The target, the GAIN-B domain of bovine adhesion G protein-coupled receptor E5: TYRSLDNTELSLVVQEQGKGNVTVGQSHARMLLDWAVAAAAEESGPTVVGILSSQNMKKLLANASLKLDSEKLKETYKSPVRGAKVTLLSAVSSVFLSNTNTEKLDSNVSFAFALHEQPELKPRQELICAFWKKDSNGNGSWATTGCWKMGRGNGSITCQCSHLSSFAILMAHYDVE

The starting design, a 70-residue minibinder: SMKIVILPLKSDKYKRMAKRTARKLLEAFIEDFGLSDKLRKQLMKWLKAYEKLVDNAPFNGKEAEAEVND

This is the structural model for those sequences.
Amino acid sequence: TYRSLDNTELSLVVQEQGKGNVTVGQSHARMLLDWAVAAAAEESGPTVVGILSSQNMKKLLANASLKLDSEKLKETYKSPVRGAKVTLLSAVSSVFLSNTNTEKLDSNVSFAFALHEQPELKPRQELICAFWKKDSNGNGSWATTGCWKMGRGNGSITCQCSHLSSFAILMAHYDVE
Amino acid sequence: SMKIVILPLKSDKYKRMAKRTARKLLEAFIEDFGLSDKLRKQLMKWLKAYEKLVDNAPFNGKEAEAEVND
Repeated sequence: TYRSLDNTELSLVVQEQGKGNVTVGQSHARMLLDWAVAAAAEESGPTVVGILSSQNMKKLLANASLKLDSEKLKETYKSPVRGAKVTLLSAVSSVFLSNTNTEKLDSNVSFAFALHEQPELKPRQELICAFWKKDSNGNGSWATTGCWKMGRGNGSITCQCSHLSSFAILMAHYDVE
Repeated sequence: SMKIVILPLKSDKYKRMAKRTARKLLEAFIEDFGLSDKLRKQLMKWLKAYEKLVDNAPFNGKEAEAEVND
């Protein structure tokens, strides 16, 4: 257990519907999306875009699992992958839009996540754009569906996702047979 | 502490929307990650401070940054 969520960041934008891009976030994570996606509701009036990022989540989520795409990993490593150990390398960032269905967006949203450290990847390791997925029993795990890693630079990982959730960058260490 | 970016809020409607969204974000975060009662209380204390900052923000003011302490 831990005592505090120090270095939590909350950023909110309230803006009339319009055009162009919306950028929201601070040092832990930044989000860029087309305003048309952010303001897809039929209602006139302003839309709210928000992002909450908490850096001190690593111990809380130390035992969280990653849902694997077994077939894709088998093709990649030419052998079955039994599992993965994951560590959290970024703050956990939760996102909200007031006027749209965030489970499936009309266009992708880009994110940049600052890494806590700059690893040199070894074989069977990768950095993953992940989101927190709750099952019907309320149990959570990391998943990757609808999110893609676009690049790494300037101490950050850039991701694109077709939905909004709670996101993070994980280091995965695969157990290949 | 929580670091906050407050963008210009044009009306009481904007303020209500900002406060509602902040509450939804923090409540969802607490529930989605099963945070302890201690952490829930910490985040809710910060939410109340955020709401006060929003209530006191001038209309059409410049973007502001603030930090809310424990």

The site combined a strand edge with a largely hydrophobic sheet face. The binder's N-terminal strand paired with target T8 and L10 through backbone hydrogen bonds. Its first helix crossed the face from target P46 and V48, past F96 and L52, to M57, L61 and W132, while its second helix covered the target's N-terminal loop around L5. All structures and binding changes described here were computed, not measured.

Round 1 introduced S1V/Y14N and was predicted to leave binding about the same as the start, which remained the baseline (the best design so far). Binder V1 kept its backbone pairing with target N7 and T8 but lost a hydrogen bond to D6. In the first helix, N14 still lay against target V14 and P46 but no longer reached E16.

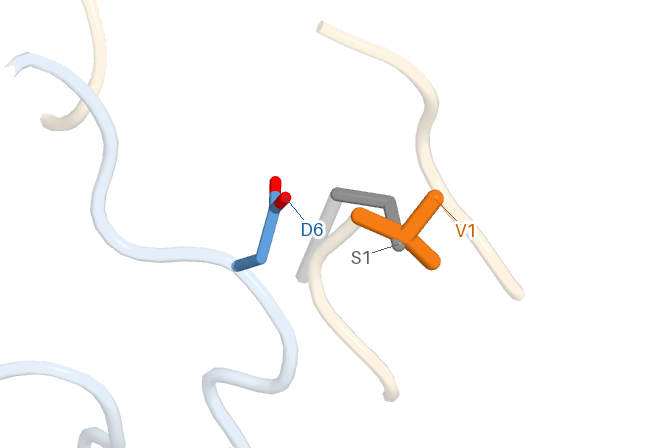
S1V beside target D6, with the old side chain in gray, the new one in orange and the target in blue. Each close-up shows one of several predicted models, with close polar atoms joined by dashes; only those that persist from model to model count as bonds in the text.

In round 2, V5K was predicted to boost binding slightly and was carried forward. This strand position retained its backbone pairing with target L10 and its contact with Q26, while the lysine also packed against target S11 and hydrogen-bonded to the backbone of G25. A longer side chain with a polar tip probably suited these polar neighbors better than valine.

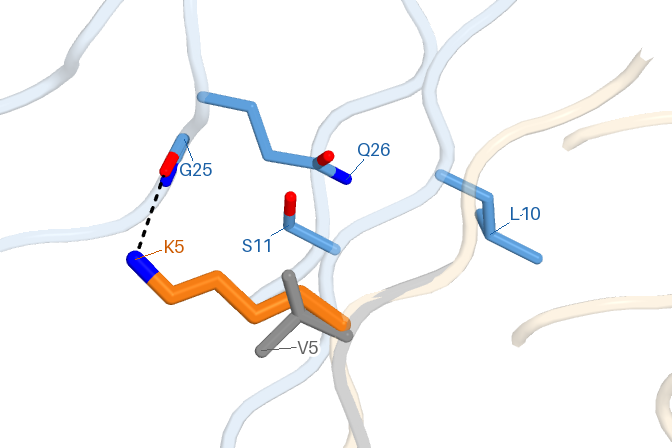
V5K with target L10, S11, G25 and Q26.

F29I/D32I, in round 3, was predicted to diminish binding and was dropped. In the first helix, F29 had spanned target L52, S54, M57 and V92, whereas I29 met only L52 and S94. Binder I32 kept a backbone hydrogen bond to target K134 but lost the one to W132. Reduced coverage, or two β-branched residues in a helix, could explain the result, but neither substitution was tested alone.

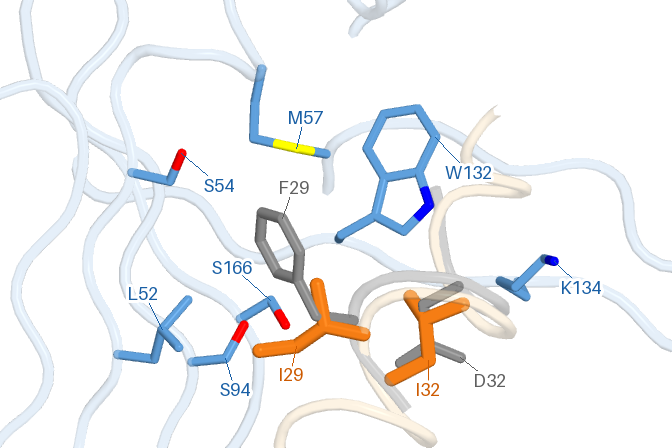
F29I/D32I with target L52, S54, M57, S94, W132 and K134.

Round 4 tested Y14H/K24I, with little predicted change in binding, and the baseline stood. Histidine reproduced the tyrosine's packing against target V14 and P46 and its hydrogen bond to E16. Further along the first helix, isoleucine rested on target F96 as lysine had.

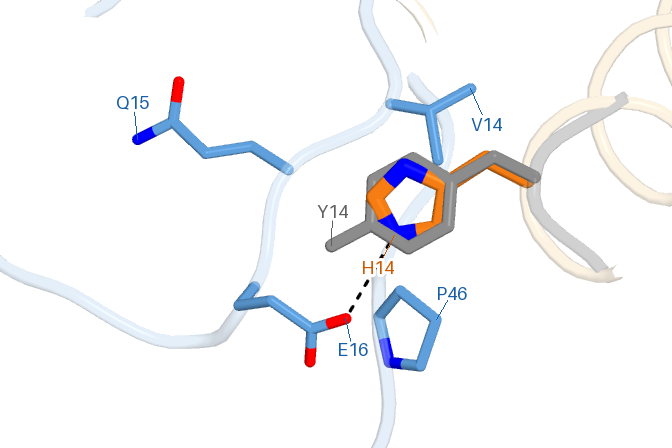
Y14H with target V14, Q15, E16 and P46.

For K24F/F29L in round 5, predicted binding was essentially unaltered, and neither substitution was kept. Binder F24 stayed on target F96, while L29 held target L52 and S54 but gave up M57 and V92. An aromatic ring at position 29 thus appeared dispensable, at least alongside F24.

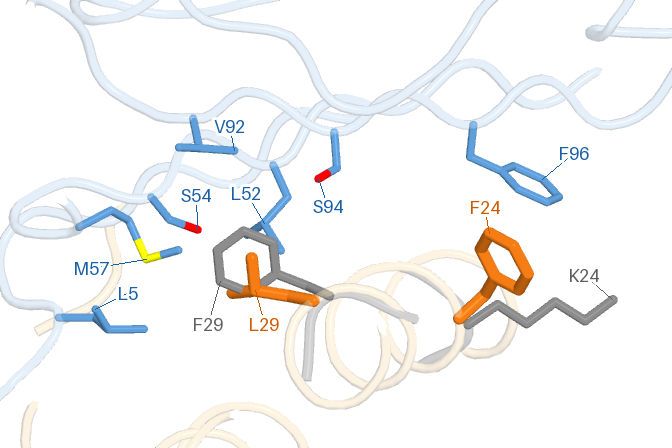
K24F/F29L with target L52, S54, M57, V92 and F96.

Round 6, A22D/F29M, was predicted to diminish binding greatly and was rejected. The complex could not be modelled reliably, so no new contacts could be assigned. Binder A22, in the first helix, had only grazed target L10 and L12. An aspartate there would plausibly bury a charge beside these leucines, although the loss of the F29 ring may also have contributed.

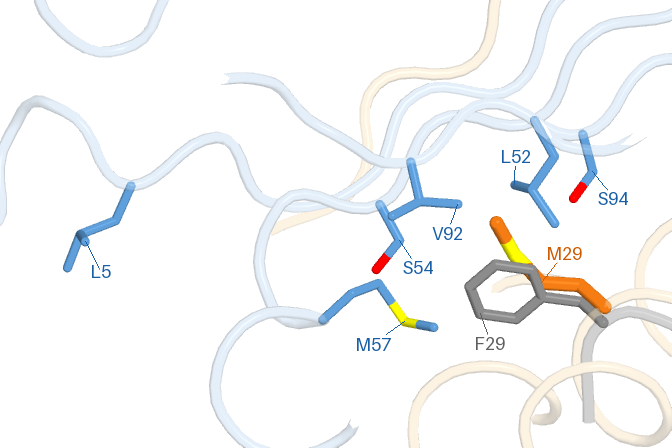
F29M with target L52, S54, M57, V92 and S94.

In round 7, K13L had no appreciable predicted effect and was not retained. Early in the first helix, the lysine had been at the margin of target G45 and P46. Leucine packed against P46, but this peripheral contact apparently added little.

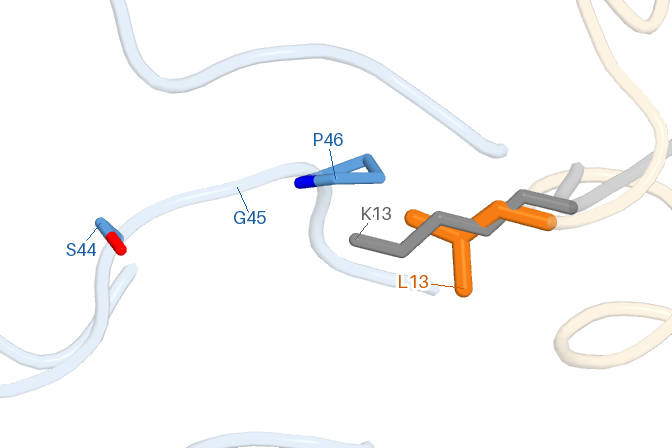
K13L with target S44, G45 and P46.

Round 8 brought T21S/L39N, which was predicted to boost binding slightly and joined V5K in the baseline. Binder S21 kept target V48 and F96 but lost L12. In the second helix, L39 had lain against target Y2, S4 and L5; asparagine kept the L5 contact and hydrogen-bonded to the backbone of target R3, while binder K38 picked up Y2. An amide may suit this exposed loop backbone, though the two substitutions were not separated.

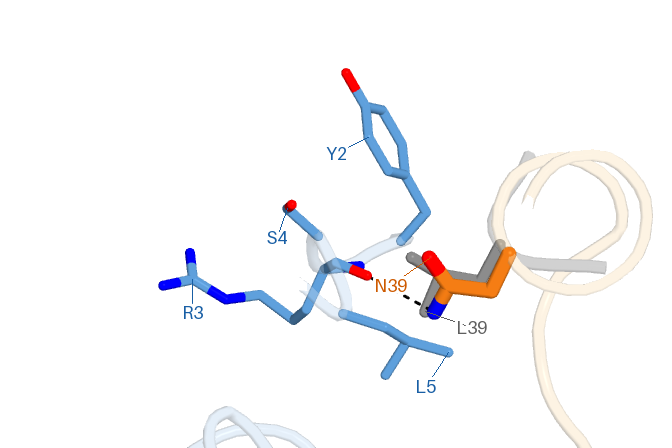
L39N with target Y2, R3, S4 and L5.

With L7K/K38D in round 9, predicted binding stayed level and the baseline was unchanged. Binder K7, in the strand, contacted target V13 as leucine had, and binder D38 remained against target Y2 despite the charge reversal.

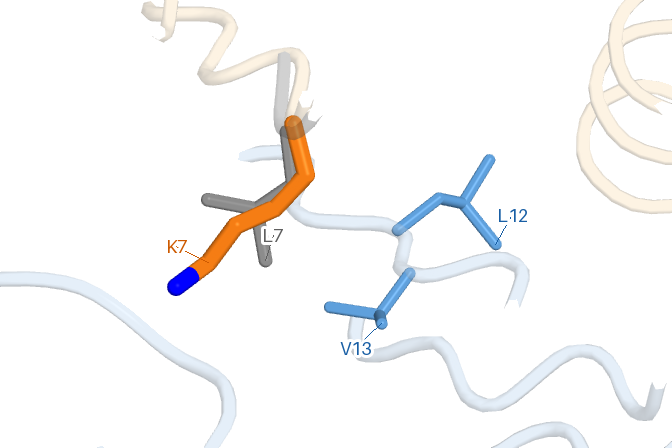
L7K with target L12 and V13.

Round 10 tested L7K alone, which was also predicted to be neutral and was set aside. The contact with target V13 persisted, presumably because the aliphatic stem of lysine could stand in for leucine. Together with round 9, this suggested that K38D had little effect of its own.

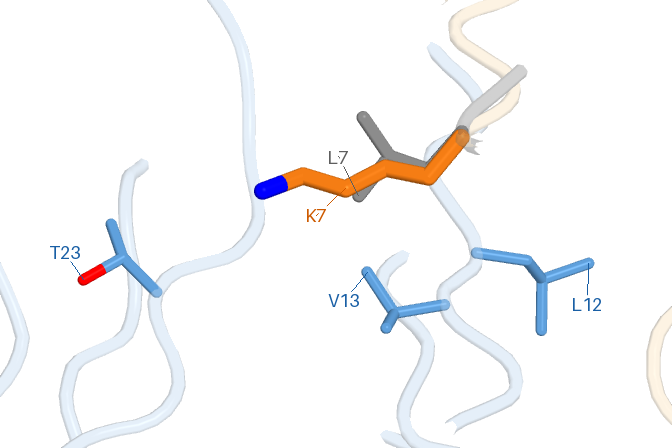
L7K with target L12, V13 and T23.

K3R/S21A, in round 11, made little difference to predicted binding and was not adopted. Binder R3 preserved the strand pairing and added a salt bridge to target E9 and a hydrogen bond to S27. Such exposed polar contacts may gain little over interactions with water. Binder A21 covered target V48 and F96 as serine had.

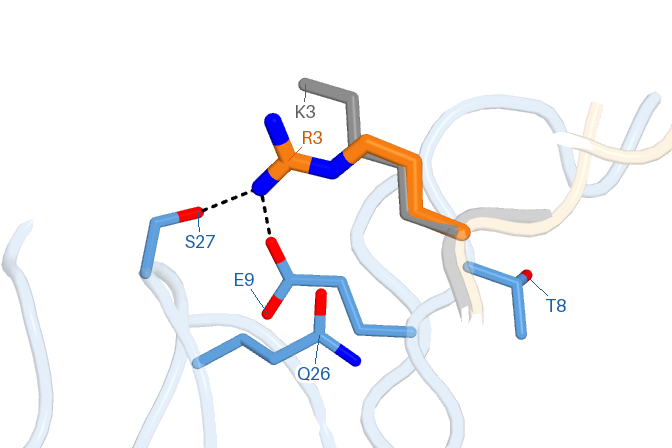
K3R with target T8, E9, Q26 and S27.

In round 12, K5M/M17W was predicted to diminish binding slightly and was discarded. Binder M5 still packed against target S11 and Q26 but could not donate the hydrogen bond to G25. In the first helix, W17 added target S98 to the existing P46 and V48 contacts, while binder S1 lost its pairing with target N7 and T8. Either the missing polar tip or the bulky indole could have been responsible.

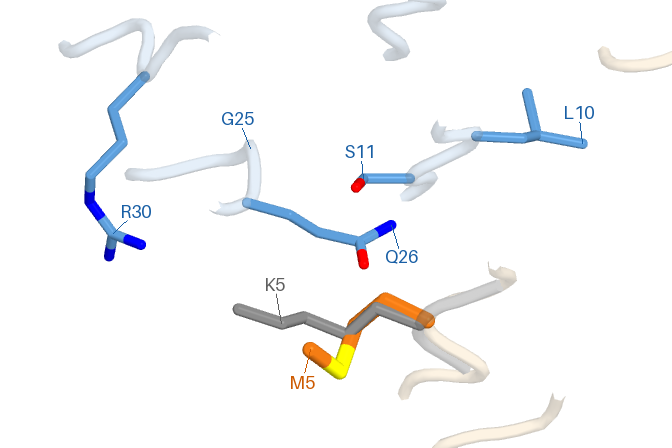
K5M with target L10, S11, G25, Q26 and R30.

Round 13 combined K24L/N39V, for which predicted binding was comparable, so the baseline stayed. Binder L24 remained on target F96. Binder V39 kept target L5 and traded the hydrogen bond to R3 for packing against Y2, suggesting that the loop could accept either a polar or a nonpolar partner.

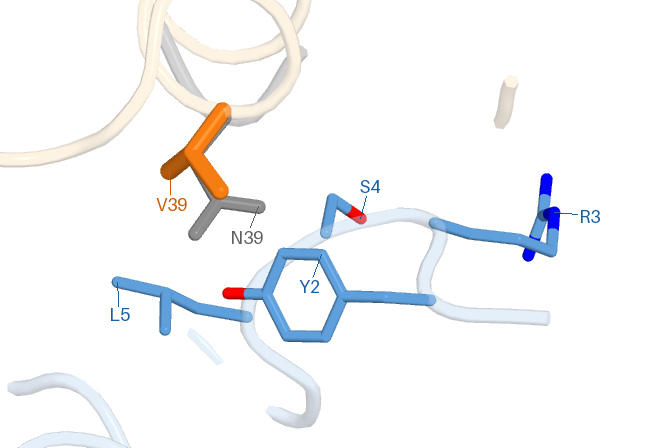
N39V with target Y2, R3, S4 and L5.

I4L/K38D, in round 14, was predicted neither to boost nor to diminish binding and was left out. In the binder strand, I4 had only skimmed target L10 and Q26, whereas leucine settled against L10. Binder D38 had no persistent target contact, and binder N39 lost its bond to target R3, so neither loop interaction seemed essential.

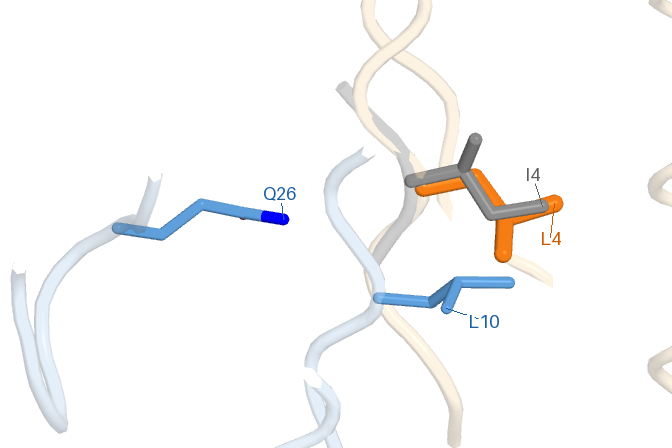
I4L with target L10 and Q26.

In round 15, P8G/K24I was predicted to boost binding, and both substitutions entered the baseline. Their own contacts hardly changed: position 8, in the loop after the binder strand, only brushed target V14 as either residue, and I24 replaced lysine on target F96. The strand pairing, however, lengthened, with backbone hydrogen bonds from binder K5 to target L12 and from binder L7 to target L12 and V14. The L12 bonds had also appeared in neutral variants, but the V14 bond was new. Glycine may have freed a backbone that proline constrained. The neutral result with K24I in round 4 fitted this reading, although P8G was never tested alone.

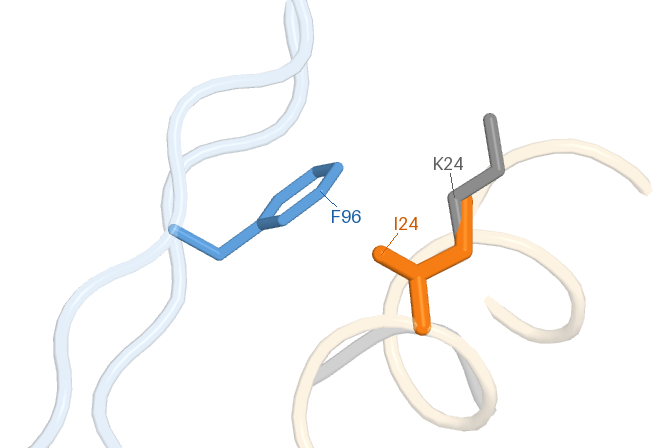
K24I with target F96.

Round 16 tested K5Q/Y14F, which left predicted binding much as it was and was not carried forward. Binder Q5 kept the pairing with target L10 and L12 and the contact with Q26, suggesting that a positive charge was unnecessary. Binder F14 held target V14 and P46 and met Q15, but lacked the hydroxyl that had bonded to E16.

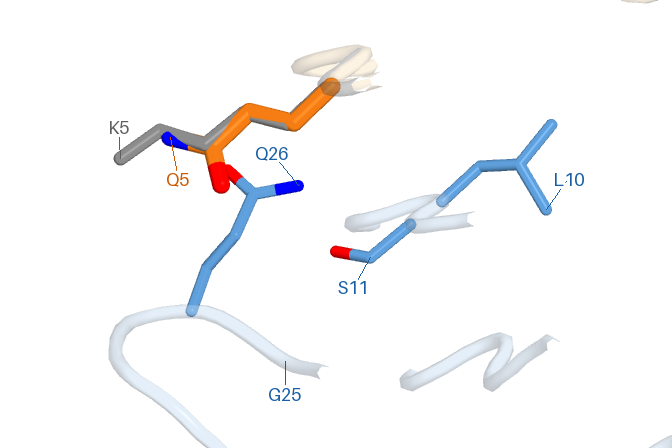
K5Q with target L10, S11, G25 and Q26.

The best design carried V5K/P8G/T21S/K24I/L39N, which together were predicted to boost binding greatly over the start, with a confidently modelled interface. Its sequence was: SMKIKILGLKSDKYKRMAKRSARILLEAFIEDFGLSDKNRKQLMKWLKAYEKLVDNAPFNGKEAEAEVND

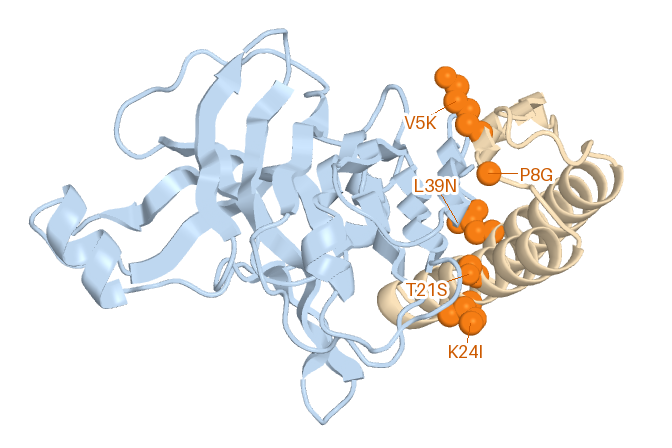
The final complex, with the target in pale blue, the binder in pale orange and the side chains that differ from the start as orange spheres.

Overall, the predictions favored a binder whose residues 1 to 7 paired with the target backbone from N7 to V14, with a long, polar-tipped side chain at binder position 5 and probably a flexible residue at position 8. On the first helix, they favored hydrophobic coverage of the target sheet: M17 against target P46 and V48, a small residue at 21 and isoleucine at 24 beside target F96, L25, L26 and F29 around target L52, and F33 among target M57, L61, V92 and W132. The roles of binder L25, L26 and F33 rested on contacts alone, as did those of L43 and W46 on target L5 and of Y50 on target L10 and L12. Binder positions 3, 7, 13, 14, 24, 38 and 39 tolerated other side chains, and extra peripheral contacts generally brought little. The changes to avoid, each seen only in a pair, were a charge at position 22 facing target L10 and L12, β-branched residues at 29 and 32, and a nonpolar residue at 5 combined with a bulky one at 17.